A single asparagine sits among arginines and small nonpolar residues on a helical face of the target, a chemoreceptor zinc-binding domain-containing protein from a Paracoccaceae bacterium. The binder is a 114-residue nanobody (VHH). All structures and binding outcomes here are computed predictions, and none comes from an experiment.

Target sequence: MEQFDRQDLDVQIQQALGTHGALKHKLRDAVENGRLPRPAHAIATDCACKFGKWLHHLKSDQSVARSPHYRAVVNAHSGFHRAAGRVARLVEDGRPDRAAEMLNELGYRQASDVLMAEMQAWRRSI

Starting nanobody: QVQLVESGGGLVQAGGSLRLSCAASGSILSTNYVGWYRQAPGKQRELVAAISTTGITGYADSVKGRFTLSRDNAKNTVYLQMNSLKPEDTAVYYCNVGFGGEYWGQGTQVTVSS

The predicted pose of the binder on its target:
């Protein structure tokens, strides 16, 4: 069970790296178009996405939950959704020019880069 | 109950240096993403430096190369070393846990005179 779960960990993280890239692209497109595909609060909610639900489910596995890599990814994933939600809120509020500026600010860039880096580090530790 | 306490602010001439500290009880600073924000009069609060739980740092372009963020987990303290200070760096500086959400300190004033 633990060995099967670790192989599943790697696959899920690999899929999440691709999904993270796609979400960034969709958010940039939404900012450029001035229209969101989903409400900003849904974008801000990490537990609404498949990866977020999967991370939450792993909390019950103590060997995973104690991992500093798991904790780093959970923290960074929540932070990325909060940062993305702030950008999306600006689009929803009719401020796509300010949303475009926010995509270049540290808050959004760091949240995205940290999540990517922590997911890659977690894969390497498996 | 979490309390974050910033210190180390003050008045300094342009080109000078200051070191800000953020201290907390417990392990909140060692187990969370920590950010230094600043807010100048009439402006929105902005993130200037951040450190991940595993030590990955990031800096706003306006401070990159001048500010250095570090964490001392044994002392449960995060530091912001600010060098080559400019009048534009004048602001109240805040320590934050929660990616701009949950926990904030009261702030420490930094004033850079020309």
């Amino acid at each position: 069970m633990e060995q099967f779960d670790r192989q599943d960990l790697d696959v899920q993280i690999q899929q999440a790296l691709g999904t993270h890239g796609a979400l960034k692209h969709k958010l940039r497109d939404a900012v450029e178009n001035g229209r969101l595909p989903r409400p900003a609060h849904a974008i801000a909610t990490d537990c609404a996405c498949k990866f977020g639900k999967w991370l939450h489910h792993l909390k019950s596995d103590q060997s995973v939950a104690r991992s500093p890599h798991y904790r780093a990814v959970v923290n960074a994933h929540s932070g990325f959704h909060r940062a993305a939600g702030r950008v999306a809120r600006l689009v929803e509020d009719g401020r796509p020019d300010r949303a475009a500026e926010m995509l270049n600010e540290l808050g959004y860039r760091q949240a995205s880069d940290v999540l990517m880096a922590e997911m890659q580090a977690w894969r390497r530790s498996i | 109950q979490v309390q974050l306490v910033e210190s180390g602010g003050g008045l300094v001439q342009a080109g000078g240096s200051l070191r800000l500290s953020c201290a907390a009880s417990g392990s909140i600073l060692s187990t969370n993403y920590v950010g230094w924000y600043r807010q100048a009069p009439g402006k929105q609060r902005e993130l200037v430096a951040a450190i991940s739980t595993t030590g990955i740092t990031g800096y706003a372009d306006s401070v990159k190369g001048r500010f250095t963020l570090s964490r001392d987990n044994a002392k449960n303290t995060v530091y912001l070393q600010m060098n080559s200070l400019k009048p534009e760096d004048t602001a109240v500086y805040y320590c934050n846990v929660g990616f701009g959400g949950e926990y904030w300190g009261q702030g420490t004033q930094v004033t850079v005179s020309s």

Residues are numbered sequentially along each chain, not by an antibody scheme. Each trial makes one or two swaps in the incumbent, the best nanobody so far, and is compared with it.

## Trial 1: T54R+G58Q

In CDR2, T54 hydrogen-bonds to and rests against target E118, while G58 grazes target L106 and Q110. Under T54R+G58Q, predicted affinity falls steeply, and the starting design stays. No reliable pose emerges, so contacts cannot explain the loss, and neither swap can be blamed alone.

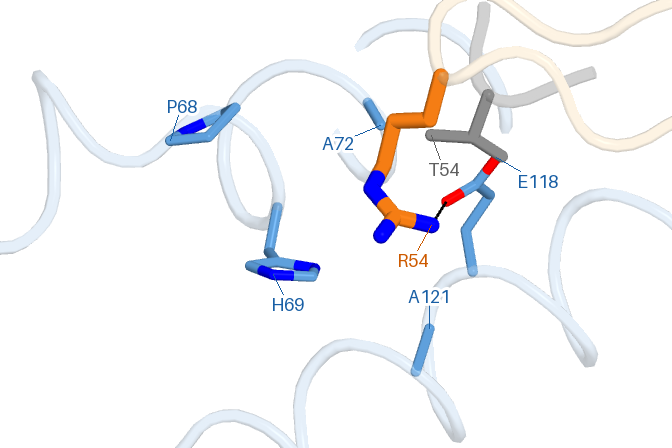
T54R near target P68, H69, E118 and A121, with the old side chain in gray, the new one in orange and target residues in blue. The close-ups each come from a single predicted structure, whose polar contacts are dashed; the text follows the consensus of the predictions, so the two can differ.

## Trial 2: I56L

I56 in CDR2 brushes target Q110, V114, A117 and E118. The I56L variant is predicted to bind less tightly than the incumbent and is dropped. The L56 backbone hydrogen-bonds to target Q110, binder Y33 meets target V114, and a bond to target E118 passes from binder S52 to T53. This reshuffling suggests that even an isomer can shift the loop, though it does not clearly explain the loss.

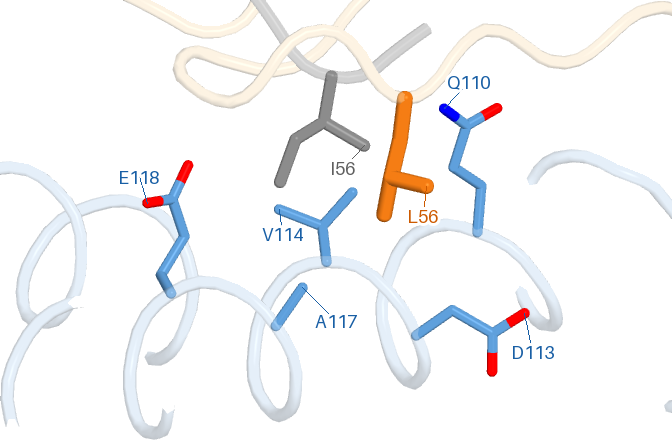
I56L with target Q110, D113, V114, A117 and E118.

## Trial 3: Y33I+I56E

Y33 in CDR1 lies against target Q110 and bonds through its backbone to target N75, the site's asparagine. I56 makes only glancing contacts. When Y33I+I56E is introduced, the modelled complex is much weaker, and the pair is discarded. The pose is uncertain. A glutamate near target D113 and E118 might be repelled, but its effect cannot be separated from that of Y33I.

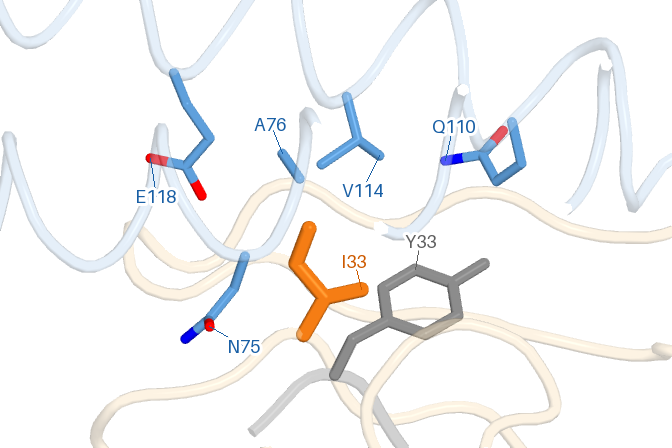
Y33I with target N75, A76, Q110 and V114.

## Trial 4: F99L

F99 in CDR3 covers target N75 and G79, and its backbone bonds to target R86. If we introduce F99L, we expect looser binding, so phenylalanine stays. L99 sits against target A111. Binder Y33 trades target Q110 for A76 and V114, and binder S52 loses its bond to target E118. Leucine may cover this surface of small residues less well than a broad aromatic ring.

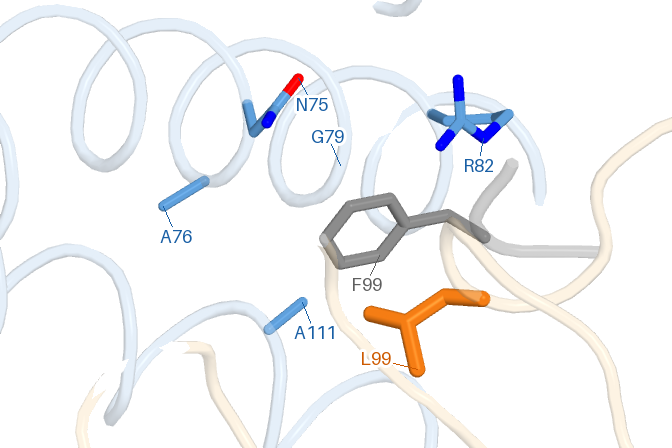
F99L with target N75, G79, R82 and A111.

## Trial 5: N32M+G58H

N32 in CDR1 hydrogen-bonds to target N75, and G58 lies just within reach of target L106 and Q110. N32M+G58H is predicted to weaken binding greatly and is not kept. There is no dependable structure to inspect. Methionine lacks the amide that suits an asparagine partner, and histidine adds bulk where there was no side chain, so either could contribute.

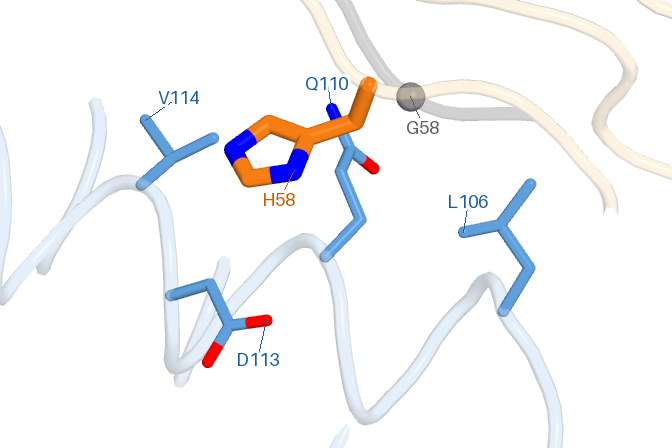
G58H with target L106, Q110, D113 and V114.

## Trial 6: S52Y

S52 in CDR2 touches target V114 and hydrogen-bonds to target E118. Our calculations indicate that S52Y strongly disfavors complex formation, and the starting design remains. Y52 reaches target A76, Q110 and V114, but binder N32 loses its bond to target N75 and binder Y33 leaves target Q110. The ring probably gains its contacts by displacing its neighbors.

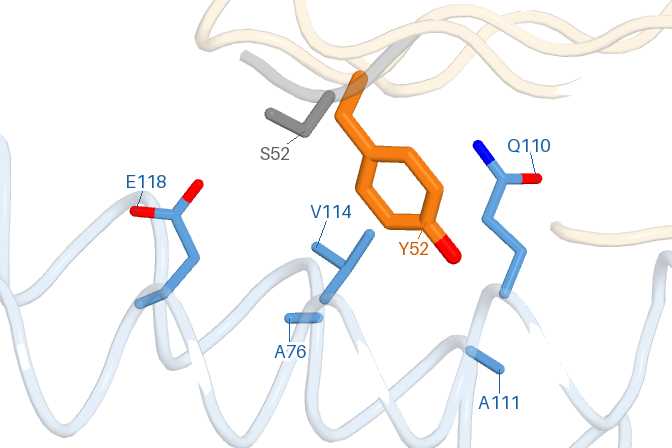
S52Y with target A76, Q110, V114 and E118.

## Trial 7: Y33A+G98N

Y33 contacts target N75 and Q110, while G98 in CDR3 makes a backbone hydrogen bond to target R82. Under Y33A+G98N, predicted affinity moves upward, and this variant becomes the incumbent.

A33 only skims target V114. N98 keeps the bond to target R82, leans on target N75 and hydrogen-bonds to its backbone. Binder T31 and N32 also gain contacts with that asparagine, and T31 meets target R71, although binder S52 and T54 lose their bonds to target E118. Removing the ring may let CDR1 and the new amide close around target N75, but the credit belongs to the pair.

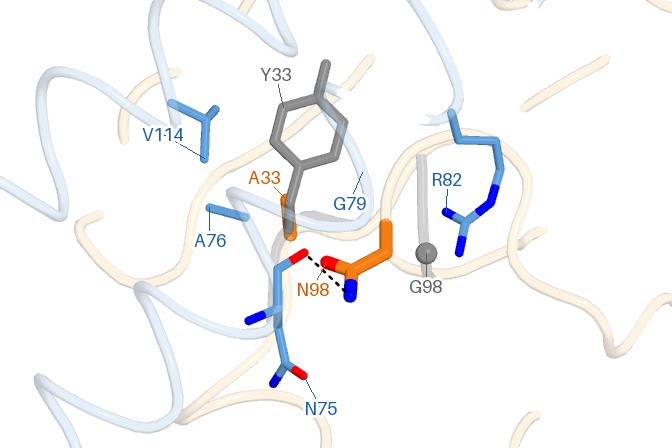
Y33A+G98N with target N75, R82 and V114, the old binder laid onto the new pose.

## Trial 8: T53Q+G58R

In the new incumbent, T53 of CDR2 hydrogen-bonds to target E118, and G58 still grazes target L106 and Q110. The T53Q+G58R variant is predicted to bind far less tightly and is set aside. It cannot be placed with confidence. Glutamine, histidine and arginine at binder position 58 now share this result, which hints at limited room, though each comes with a second swap.

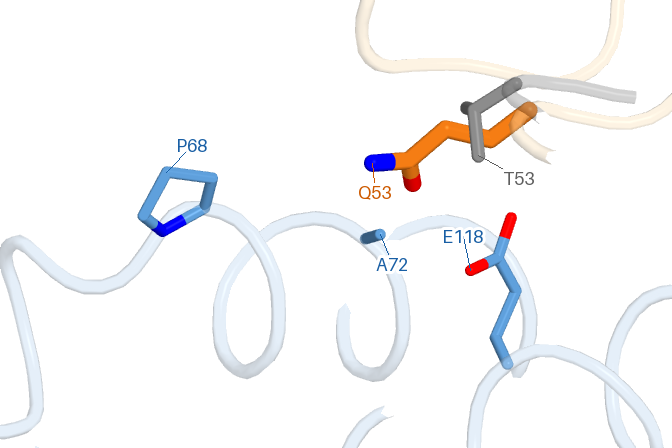
T53Q laid onto the earlier design's pose, with target P68, A72 and E118.

## Trial 9: T53S+N98G

T53 bonds to target E118, and N98 engages target N75 and R82. When T53S+N98G is introduced, the computed complex is weaker, and the incumbent stands. S53 and G98 preserve the bonds to target E118 and R82, respectively, but position 98 no longer holds target N75, and binder G100 loses its backbone bond to target R82. The missing asparagine side chain is the likelier cause, although it is not tested alone.

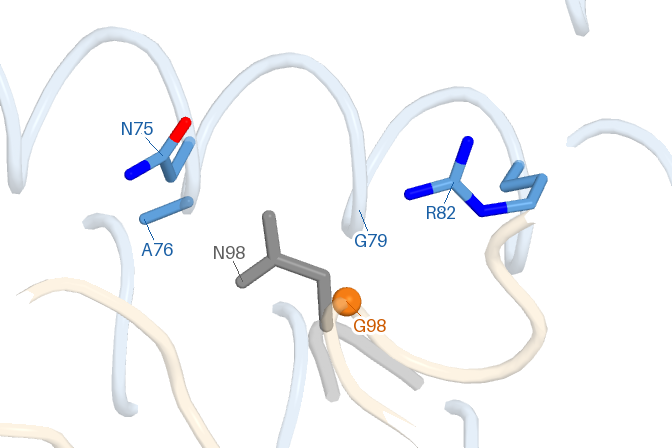
N98G with target N75, A76, G79 and R82.

## Trial 10: G100K+G101I

Both CDR3 glycines lie by target R82, G100 bonding through its backbone and G101 making slight contact. With G100K+G101I, we expect much looser binding, so the glycines stay. K100 presses against target R82 without the hydrogen bond, I101 hardly reaches target R86, and CDR1 loses packing against target R71 and N75. A positive charge beside arginines, or the loss of glycine's backbone freedom, could be responsible.

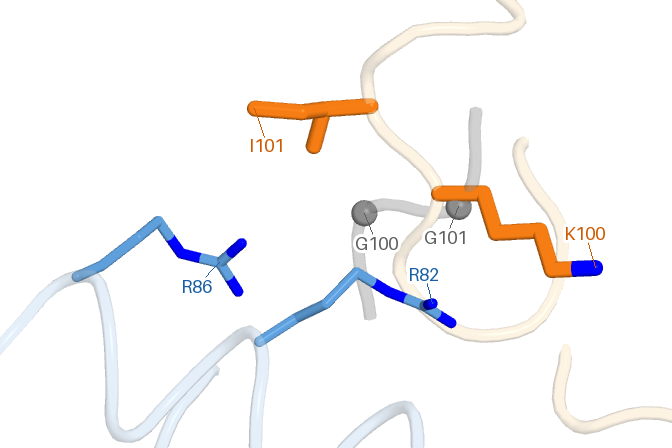
G100K+G101I with target R82 and R86.

## Trial 11: I56L

I56, now in a binder carrying Y33A+G98N, lightly touches target Q110 and A117. Here I56L is predicted to strengthen binding, and it is carried forward. L56 settles against target D113 and V114. The same swap is unfavorable in trial 2, so its value depends on the background. Y33A+G98N plausibly positions CDR2 where leucine, branching farther from the backbone, can reach the helix.

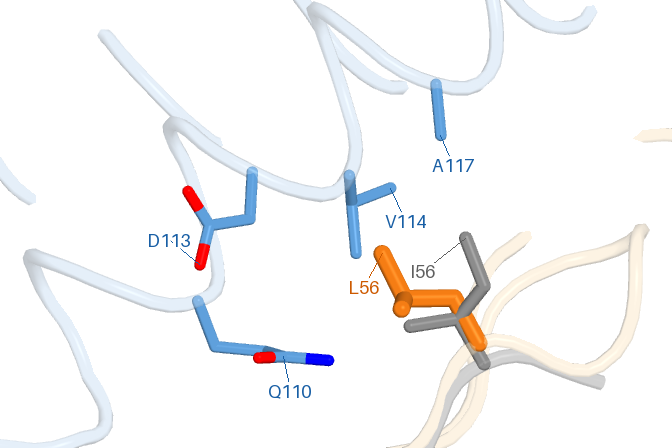
I56L with target Q110, D113, V114 and A117.

## Trial 12: N32A+T53S

N32 packs against and hydrogen-bonds to target N75. T53 holds target E118 through packing and both side-chain and backbone bonds. Calculations indicate that N32A+T53S strongly disfavors the complex, and it is rejected. A32 scarcely touches target N75, binder N98 also loses its packing there, and S53 retains only the side-chain bond to target E118. Trimming both residues probably loosens two polar anchors at once.

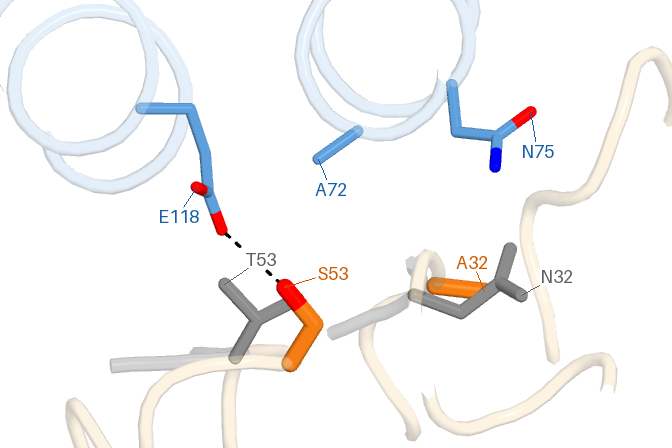
N32A+T53S with target A72, N75 and E118.

## Trial 13: T31N+N32G

T31 in CDR1 rests on target P68 and R71, and its backbone bonds to target N75, the partner of binder N32. Under T31N+N32G, predicted affinity drops sharply, leaving the incumbent in place. No trustworthy pose results. Loss of the N32 amide would fit trials 5 and 12, but that remains an inference.

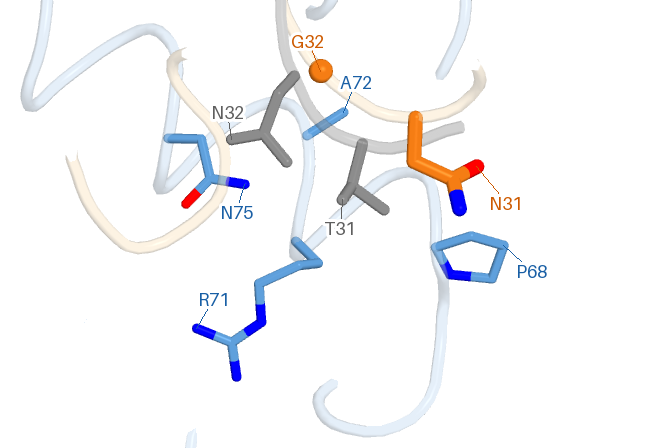
T31N+N32G laid onto the earlier design's pose, with target P68, R71, A72 and N75.

## Trial 14: T31D+S52G

T31 contacts target P68, R71 and N75, while S52 lies against target V114. The T31D+S52G variant is predicted to bind more tightly and becomes the incumbent. D31 forms a salt bridge with target R71 and keeps the backbone bond to target N75. G52 only brushes target V114 and E118, and binder T54 gains packing against target A117. The charge pair is an appealing explanation, but glycine may also help CDR2 settle.

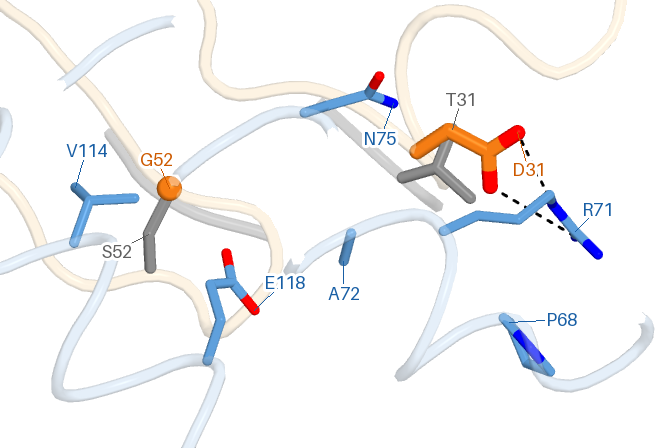
T31D+S52G with target R71, N75, V114 and E118.

## Trial 15: N32P+T54V

N32 bonds to and packs against target N75, and T54 rests on target A117 and E118. When N32P+T54V is introduced, the modelled complex is far weaker, and neither swap is kept. P32 touches target N75 without a hydrogen bond, and V54 makes only marginal contacts. Binder D31 loses its hold on both target R71 and N75, suggesting that proline distorts CDR1 as well as removing the amide.

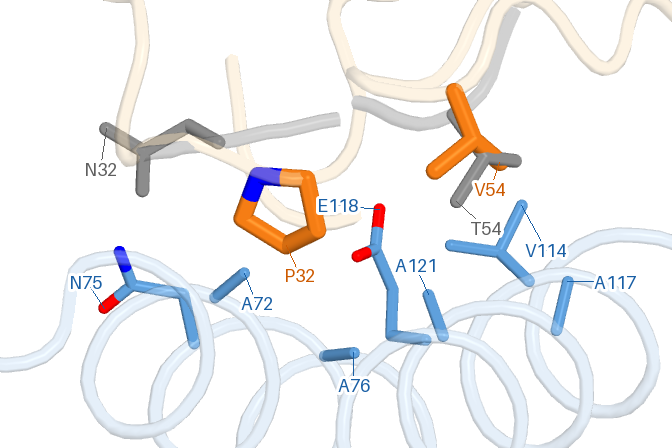
N32P+T54V with target N75, A117, E118 and A121.

## Trial 16: D31W+N98L

D31 forms the salt bridge with target R71, while N98 lies against target N75 and bonds through its backbone to target R82. If we introduce D31W+N98L, we expect much looser binding, so the incumbent is retained. W31 spreads over target R71 and A72 and keeps its backbone bond to target N75, but the charge pair is gone. L98 merely grazes target Q110, and binder F99 loses contact with target R86 and Q110. Hydrophobic bulk appears to be a poor substitute for this pair of polar residues.

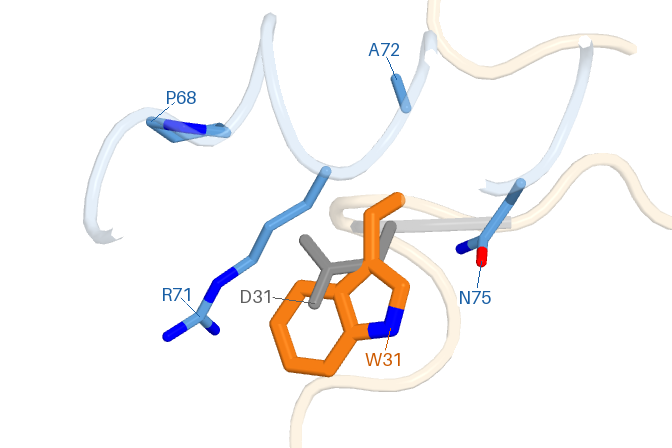
D31W with target P68, R71, A72 and N75.

## The resulting design

The best design overall comes from trial 14. It carries T31D+Y33A+S52G+I56L+G98N, has a confidently modelled interface, and is predicted to bind far more tightly than the starting nanobody.

Final sequence: QVQLVESGGGLVQAGGSLRLSCAASGSILSDNAVGWYRQAPGKQRELVAAIGTTGLTGYADSVKGRFTLSRDNAKNTVYLQMNSLKPEDTAVYYCNVNFGGEYWGQGTQVTVSS

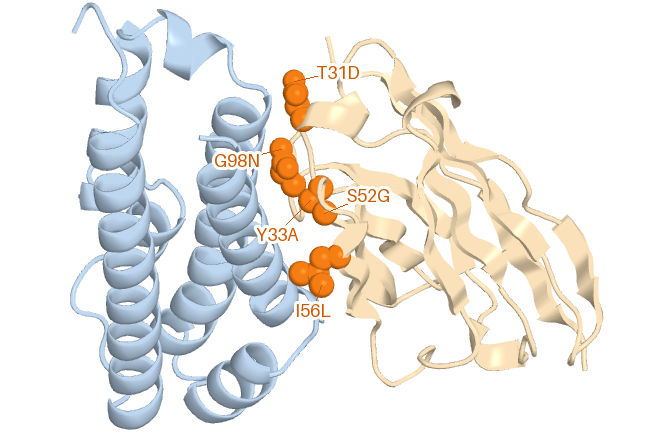
The whole final complex, with the target in pale blue, the binder in pale orange and side chains that differ from the start as orange spheres.

The predictions favor a binder that surrounds target N75 with asparagines at positions 32 and 98 and offers target R71 an aspartate at 31. In CDR3, they favor an aromatic F99, which ends up against target Q110, A111 and V114, followed by glycines, with the loop's backbone bonding to target R82 and R86. In CDR2, threonines at 53 and 54 meet target E118, and leucine at 56 helps once Y33A+G98N is present. Small residues suit positions 33 and 52. In the framework, L47 rests on target L106, while K64 sits near the like charge of target R109, a possible liability that no trial tests.

The predictions argue against replacing binder N32, adding bulk at 52 or 58, enlarging the glycines at 100 and 101, and exchanging the polar residues at 31 and 98 for hydrophobic ones. Apart from the single swaps at 52, 56 and 99, these preferences rest on paired changes, so each position's share is inferred.